The target is a NUDIX domain-containing protein from Marinobacter.

Target sequence: MAHPIPAVIAIVERQGQFLLVRRCNPPDAGLWGHAGGKVEWGESLMQAALRELYEETGVRALADRLLPPLEVITSGSDSAHHFVLCPVVCRYRSGEPMPGDDVSDVGWFTIQAMHADPESFSQDVPQVCEQALAGF

Starting nanobody, numbered sequentially rather than by an antibody scheme: EVQLVESGGGVVQPGGSLRLSCAASGFTSGIFLDAWYRQAAGIERELIASILLGKITEYVDSVKGRFTISRDNSENTMYLQMNSLRAEDTGLYYCARILVTPSNTQYWGQGTLVTVSS

Predicted structure:
């Protein structure tokens, strides 16, 4: 029997800019997106976000709050899918951003820069950042 | 009008490879789960691979290690690379986009046929 898949992204904002990583591997190789991944057994959502952030960028942050979860629930078959993605707003504390596992580059971007070159960013990145700002 | 169009299906021997494409057009802004499904004759459609926000991926156990999703944003196209194909992979392959909350509205392509024959 399938079970829900909890996942997180770490949204790190500083002075109107968002910390993004450039992926090395498919599906979005070469594109900029948030640090994130699946929640591991025994972690809270905030712990998972901070772990993925550190693994991918070396940045240490404080988890500030959760944004409303994004859910996908498909039905009608044995192969139905259930994702729960929880965006975590994080405040930068320390660590020079440097590429970690699965990452070729790290950088700070404004939402304006994302809209000016949308082909360089993973699907929906600007929208997630806009949702995070609306909560500020 | 939103549209998903699959291509790249065909006939291949066991152990062979195919690369399926899913071209998307007409979609407005939103957060979507992108997925590949397959349907064998007489069986309900099954989810085989999915991706959310370009990072969070799932594969059904029977395809793990053999199938890989990738994307080309300049062509607004998602791919499914299928390696080490088996007879049981025969079926009609659909790409889908599912709007993440509030509605989970599902958008489907028309399908592309993959036949793995010995």
């Amino acid at each position: 029997m399938a079970h829900p898949i909890p996942a997180v992204i770490a949204i790190v904002e500083r002075q109107g800019q968002f910390l993004l990583v450039r992926r090395c591997n498919p599906p979005d190789a070469g594109l900029w997106g948030h640090a994130g991944g699946k929640v591991e057994w025994g972690e809270s959502l905030m712990q998972a976000a901070l772990r993925e952030l550190y693994e991918e960028t070396g940045v240490r942050a404080l988890a500030d709050r959760l944004l409303p979860p994004l859910e996908v629930i498909t039905s009608g078959s044995d192969s139905a899918h259930h994702f729960v993605l929880c965006p975590v707003v994080c405040r930068y504390r320390s660590g020079e951003p440097m590429p970690g596992d699965d990452v070729s580059d790290v950088g700070w971007f404004t939402i304006q820069a994302m809209h000016a070159d949308p082909e360089s960013f993973s699907q929906d990145v600007p929208q997630v950042c806009e949702q995070a700002l609306a909560g500020f | 009008e939103v549209q998903l169009v699959e291509s790249g299906g065909g006939v291949v021997q066991p152990g062979g490879s195919l690369r399926l494409s899913c071209a998307a057009s007409g979609f407005t802004s939103g957060i979507f789960l992108d997925a590949w499904y397959r349907q064998a004759a007489g069986i309900e459609r099954e989810l085989i691979a999915s991706i959310l926000l370009g990072k969070i991926t799932e594969y059904v156990d029977s395809v793990k290690g053999r199938f890989t999703i990738s994307r080309d944003n300049s062509e607004n196209t998602m791919y499914l690379q299928m390696n080490s194909l088996r007879a049981e992979d025969t079926g009609l392959y659909y790409c889908a986009r599912i709007l993440v909350t509030p509605s989970n509205t599902q958008y489907w392509g028309q399908g592309t046929l993959v036949t793995v024959s010995s």

All structures and outcomes here are computed predictions, and none comes from an experiment.

Round 1 tries L33Y and I98L, and predicted binding is weaker than for the starting design, which remains the reference. In CDR1, Leu33 rests against target Val72, His81 and Phe83, while Ile98 in CDR3 meets target Thr74. The variant cannot be placed reliably, so its contacts are unknown. Tyrosine may be too bulky at position 33, but either mutation could be responsible.

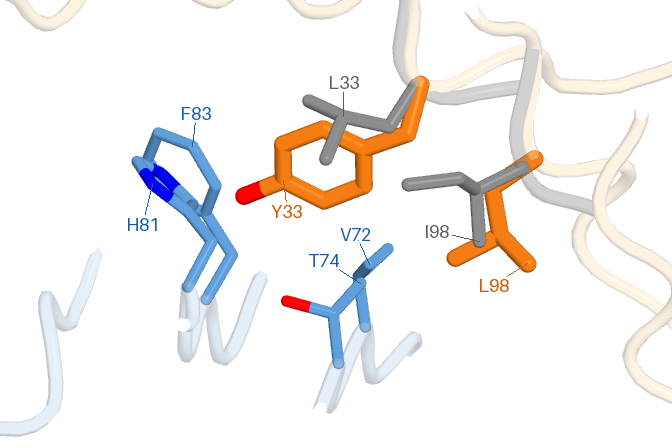
L33Y and I98L beside target Val72, Thr74, His81 and Phe83, with old side chains gray, new ones orange and target residues blue. These views use one predicted model apiece and draw its polar contacts as dashes; only those that persist from model to model count as bonds in the text.

Round 2 makes T101L, which is expected to hurt. Thr101 in CDR3 only grazes target Leu70 and Glu71, and with leucine the nanobody has no dependable pose. Such marginal contacts do not explain the loss.

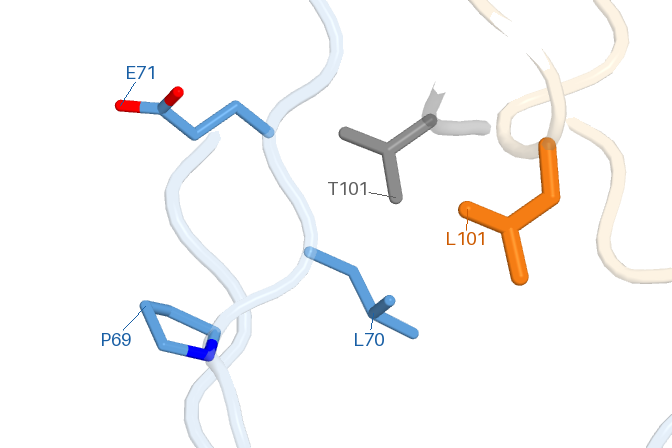
T101L near target Pro69, Leu70 and Glu71.

In round 3, L52Y and T101K together lower predicted affinity. Leu52 in CDR2 lies on target Phe83 and Leu85, a nonpolar patch that may not accommodate a larger ring with a hydroxyl. The lysine meanwhile adds charge near target Leu70 and Glu71. The new arrangement is uncertain, and the two effects cannot be separated.

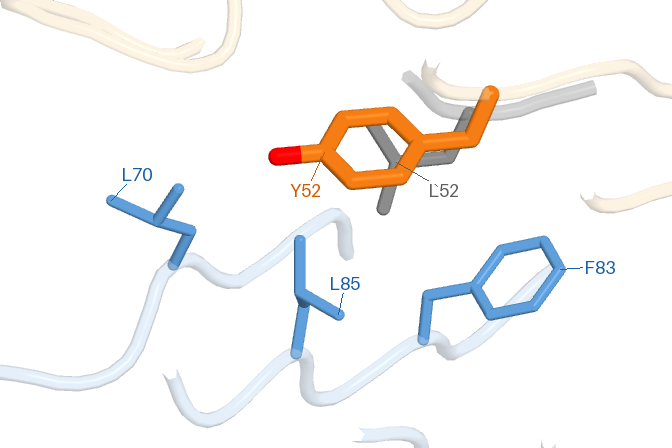
L52Y with target Leu70, Phe83 and Leu85.

Round 4 combines D34P, S50R and N104E, and is predicted to be damaging. In the reference, Asp34 has no steady partner on the target, and Ser50 brushes target His81 and Phe83. Asn104 in CDR3 hydrogen-bonds to the backbone of target Glu71 and Ile73 and touches Val72. No clear pose emerges for the variant. Glutamate lacks the amide's hydrogen-bond donor, proline could distort the nanobody's backbone, and arginine could crowd the interface, so all three are suspects.

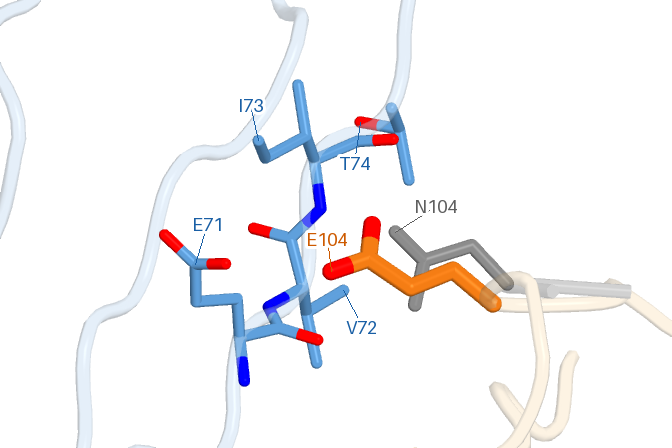
N104E alongside target Glu71, Val72, Ile73 and Thr74.

Round 5 introduces S50F, K55N and E58A, all in CDR2, and predicted affinity falls. Lys55 forms a salt bridge with target Glu56 and a hydrogen bond to the Gly36 backbone, despite the like charge of nearby Arg23. Binder Glu58 pairs with target Lys38 and lies against Ile5 and Phe83. The variant, whose placement is unresolved, gives up both charges and gains a large ring at position 50. A short, neutral asparagine probably cannot do the lysine's job, though it is not tested alone.

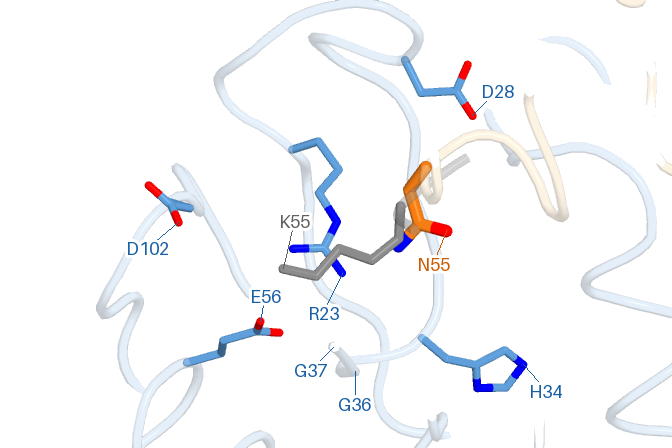
K55N amid target residues including Arg23, Gly36, Gly37 and Glu56.

With E58K alone in round 6, predicted binding is weaker. The acid that pairs with target Lys38 becomes another positive charge, and the complex is no longer modelled with confidence. Repulsion is a plausible cause, although a charge reversal does not show whether the salt bridge itself is needed.

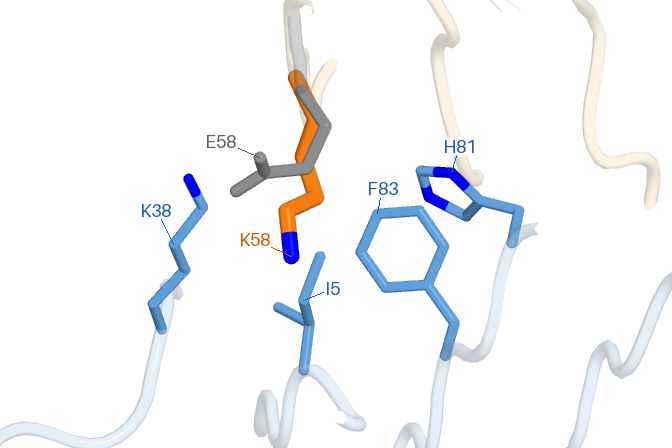
E58K near target Ile5, Lys38, His81 and Phe83.

Round 7 brings F32R, L53I and E58R, a set expected to hurt. Binder Phe32 skims target Gln123 and Asp124, and binder Leu53 sits against target Ile9 and Leu85. The variant gives no trustworthy contacts. Arginine at position 58 may be repelled by target Lys38, as suggested for lysine, but the other two mutations could contribute.

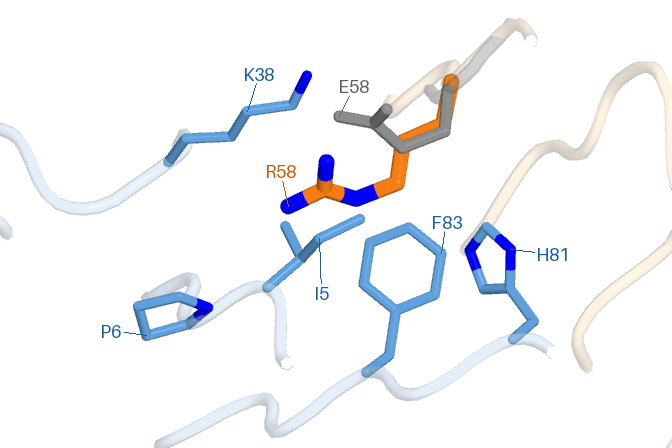
E58R with target Ile5, Pro6, Lys38, His81 and Phe83.

Round 8 pairs S50T with V100N, and predicted affinity drops. Val100 in CDR3 covers target Leu70, Glu71 and Val72, a partly nonpolar stretch where burying an amide would probably be costly. Threonine also adds a methyl group close to target His81 and Phe83. The resulting pose is too uncertain to show which matters.

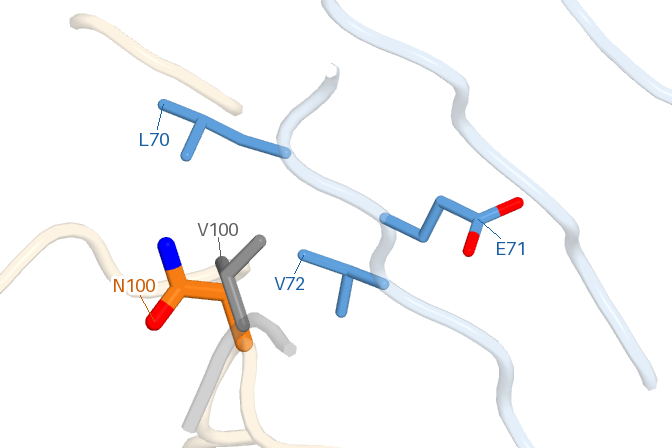
V100N beside target Leu70, Glu71 and Val72.

In round 9, G54F, R97N and N104M are predicted to be damaging. Neither Gly54 nor Arg97 of the binder touches the target consistently, so those mutations might act through loop shape. Methionine cannot reproduce the side-chain hydrogen bonds from Asn104 to the target backbone. Without a reliable pose, both explanations are tentative.

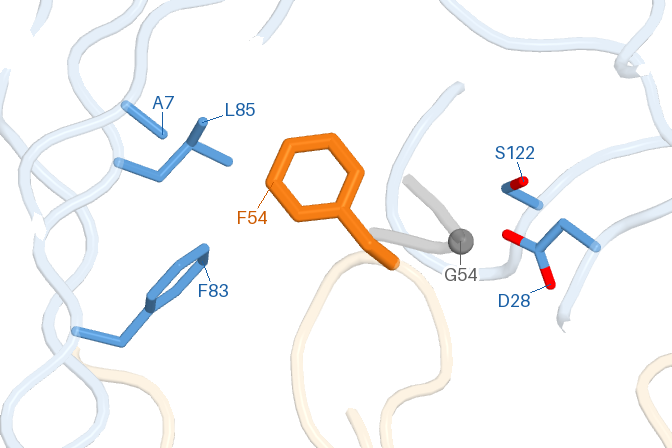
G54F with target Ala7, Asp28, Phe83, Leu85 and Ser122.

Round 10 tests L52D alone, and predicted binding weakens. A carboxylate replaces the leucine that lies on target Phe83 and Leu85, and the nanobody finds no well-defined position. Taken with round 3, this suggests that the patch prefers a medium-sized hydrophobic side chain. The starting design is still the reference.

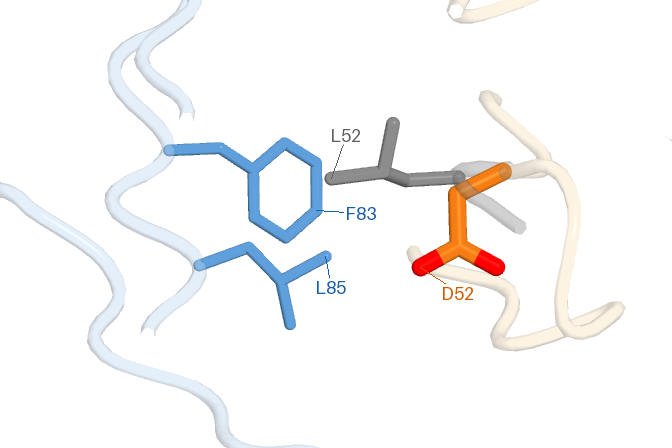
L52D next to target Phe83 and Leu85.

Round 11 combines G30N and E58A, and predicted affinity rises sharply. Gly30 in CDR1 only brushes target Asp124, whereas Asn30 hydrogen-bonds to the backbone of target Leu31 and engages target Ser122 through both side chain and backbone. Ala58 gives up the salt bridge to target Lys38 and rests on His81. The nanobody shifts: its Thr28 gains a hydrogen bond to target Gln123, its Leu47 moves from target Ser79 to Thr74 and Ala80, and its Ile98 leaves target Thr74.

The amide may anchor CDR1 while the small alanine permits the shift. Neither mutation is isolated, and E58A is also part of the unfavorable set in round 5, so the credit belongs to the pair. This variant becomes the reference.

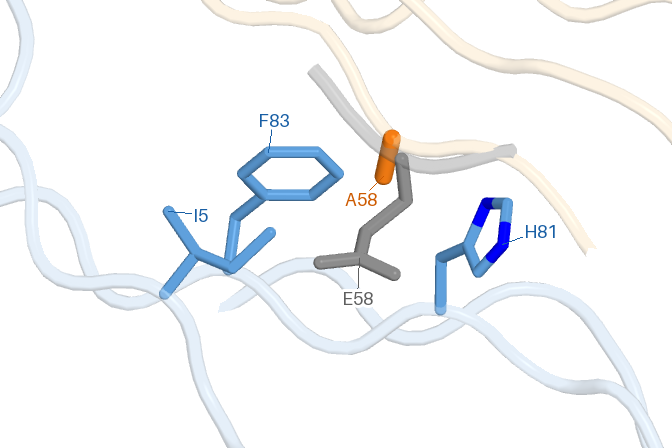
E58A with target Ile5, His81 and Phe83.

Round 12 makes Y59N, and predicted binding is far weaker, so the reference stays. Binder Tyr59 has only a glancing contact with target His81, yet the variant cannot be placed with confidence. The contacts do not account for so large an effect; the ring may instead support the nanobody's own structure around CDR2.

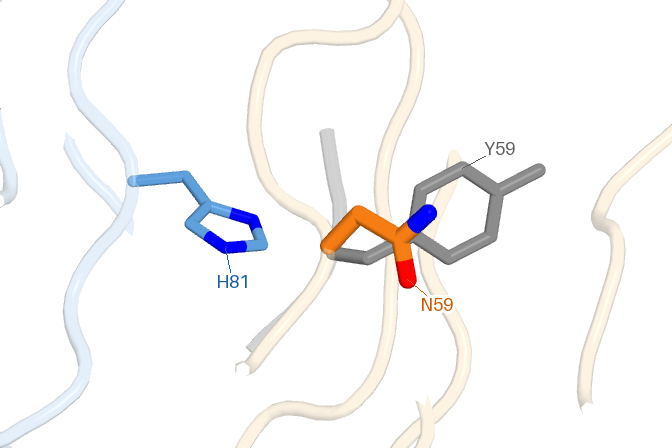
Y59N near target His81.

Round 13 tries L33F, S50H and L53N, which are expected to hurt badly and are not kept. In the reference, Leu33 lies against target Val72 and Phe83, Ser50 now hydrogen-bonds to target His81, and Leu53 lightly touches the target around Ile9, Gly36 and Leu85. The variant has no convincing pose. Two new rings may overfill the region near target His81 and Phe83 and cost the serine's hydrogen bond, though L53N may share the blame.

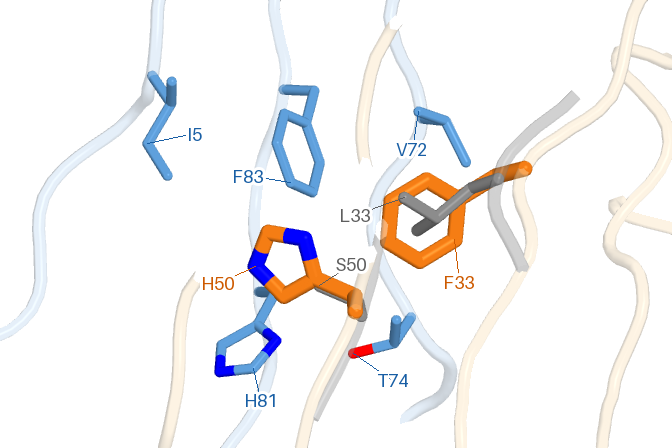
S50H and L33F with target Ile5, Val72, Thr74, His81 and Phe83.

G54S, in round 14, is predicted to be severely damaging and is dropped. Binder Gly54 makes no lasting target contact and the variant's placement is uncertain, so contacts offer no explanation. Glycine allows backbone angles that other residues disfavor, and the CDR2 turn may need them. That would also fit the result with G54F in round 9.

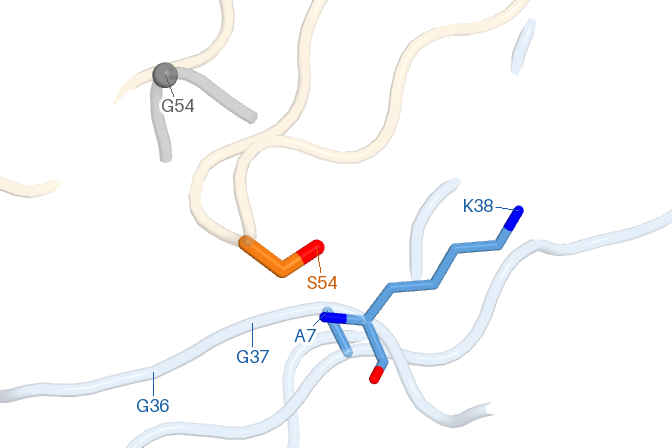
G54S near target Ala7, Gly36, Gly37 and Lys38.

Round 15 changes CDR1 with T28R, I31L and F32A, and is predicted to be advantageous. Arg28 keeps the backbone-to-backbone hydrogen bond with target Gln123, exchanging threonine's additional hydrogen bond for packing against Glu119 and Gln123. Binder Ile31 only skims target Ile9, Leu85, Ser122 and Asp124, whereas leucine settles on Leu85 and Asp124. Position 32 has no steady target contact before or after. Elsewhere, binder Ile98 regains target Thr74, and binder Asn104 loses its packing on target Val72.

Leucine's shape may fit better, and arginine may suit the acidic surroundings, but their shares are unknown. All three mutations enter the reference.

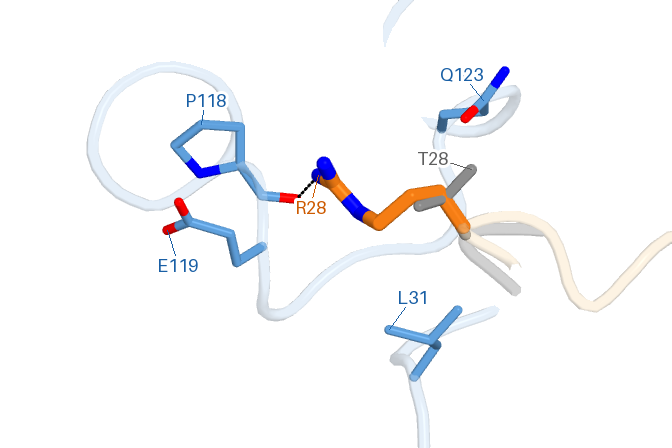
T28R with target Leu31, Pro118, Glu119 and Gln123.

Round 16 applies T101L to this reference, and predicted binding is stronger. Where threonine grazes target Leu70 and Glu71, leucine lies against Leu70 and Asp124, although binder Ile98 loses contact with target Val72 and Thr74. The same mutation is unfavorable in round 2, so its value depends on the rest of the design. The shifted pose or remodelled CDR1 may now let the longer nonpolar side chain pack usefully. T101L is carried forward.

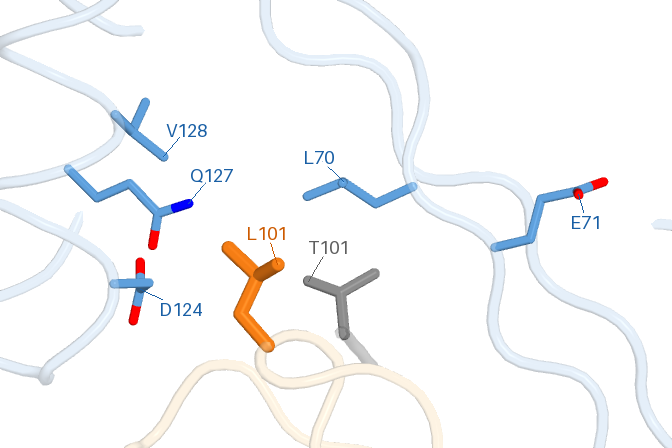
T101L among target Leu70, Glu71, Asp124, Gln127 and Val128.

Round 17 applies Y59N to the updated reference, and predicted affinity falls steeply. Asn59 loses the tyrosine's faint contact with target His81, and the nanobody shifts. Hydrogen bonds from binder Asn30 to target Ser122 and from binder Ser50 to target His81 disappear, as does the packing of Arg28 on target Gln123. New contacts from binder Phe27 and the Arg28 backbone to target Gln123, and from binder Ser29 to target Asp124, apparently do not compensate. As in round 12, the tyrosine seems to support the interface indirectly, and it is retained.

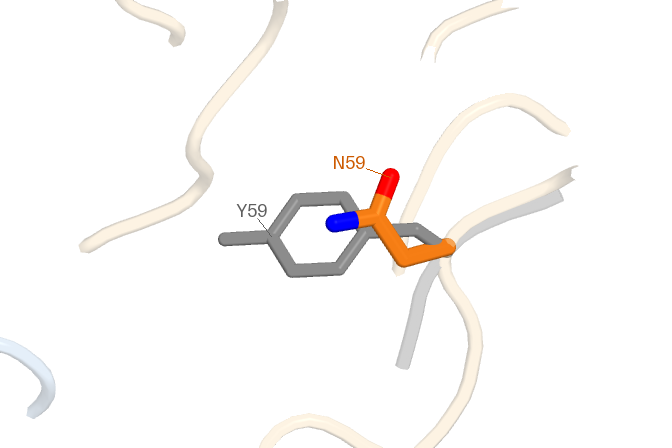
Y59N, with no target residue near enough to be drawn.

The best design is the one from round 16, carrying T28R, G30N, I31L, F32A, E58A and T101L. Its interface is modelled with confidence, and its predicted binding is far stronger than that of the starting design.

Final sequence: EVQLVESGGGVVQPGGSLRLSCAASGFRSNLALDAWYRQAAGIERELIASILLGKITAYVDSVKGRFTISRDNSENTMYLQMNSLRAEDTGLYYCARILVLPSNTQYWGQGTLVTVSS

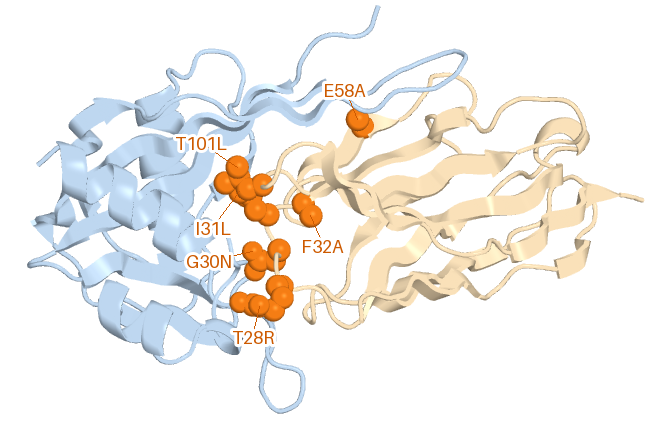
The whole final complex, with the target pale blue, the binder pale orange and side chains that differ from the start as orange spheres.

Against this target, the predictions favor hydrogen-bond anchors around a patch of medium-sized aliphatic side chains. In CDR1, that means an amide at position 30 to engage target Ser122 and the Leu31 backbone, with the backbone of binder Arg28 bonded to target Gln123. Binder Leu31, Leu33, Leu52, Val100 and Leu101 cover the nonpolar surface formed by target Leu70, Val72, Phe83 and Leu85, although Leu101 is expected to help only in the remodelled design. Target His81 is met by the binder's small Ser50 and Ala58 and its framework Leu47. Binder Lys55 supplies a positive charge for target Glu52 and Glu56, while framework Glu75 pairs with target Arg23 and framework Asn73 bonds to the backbone of target Cys24.

The predictions also favor keeping the binder's Gly54 and Tyr59, however little they touch the target. Single mutations argue against an acid at binder position 52 and a positive charge at 58. With less certainty, because they are tested only in combinations, the predictions disfavor rings at 33 or 52, anything larger than serine at 50, a polar residue at 100, and replacing Lys55 or Asn104.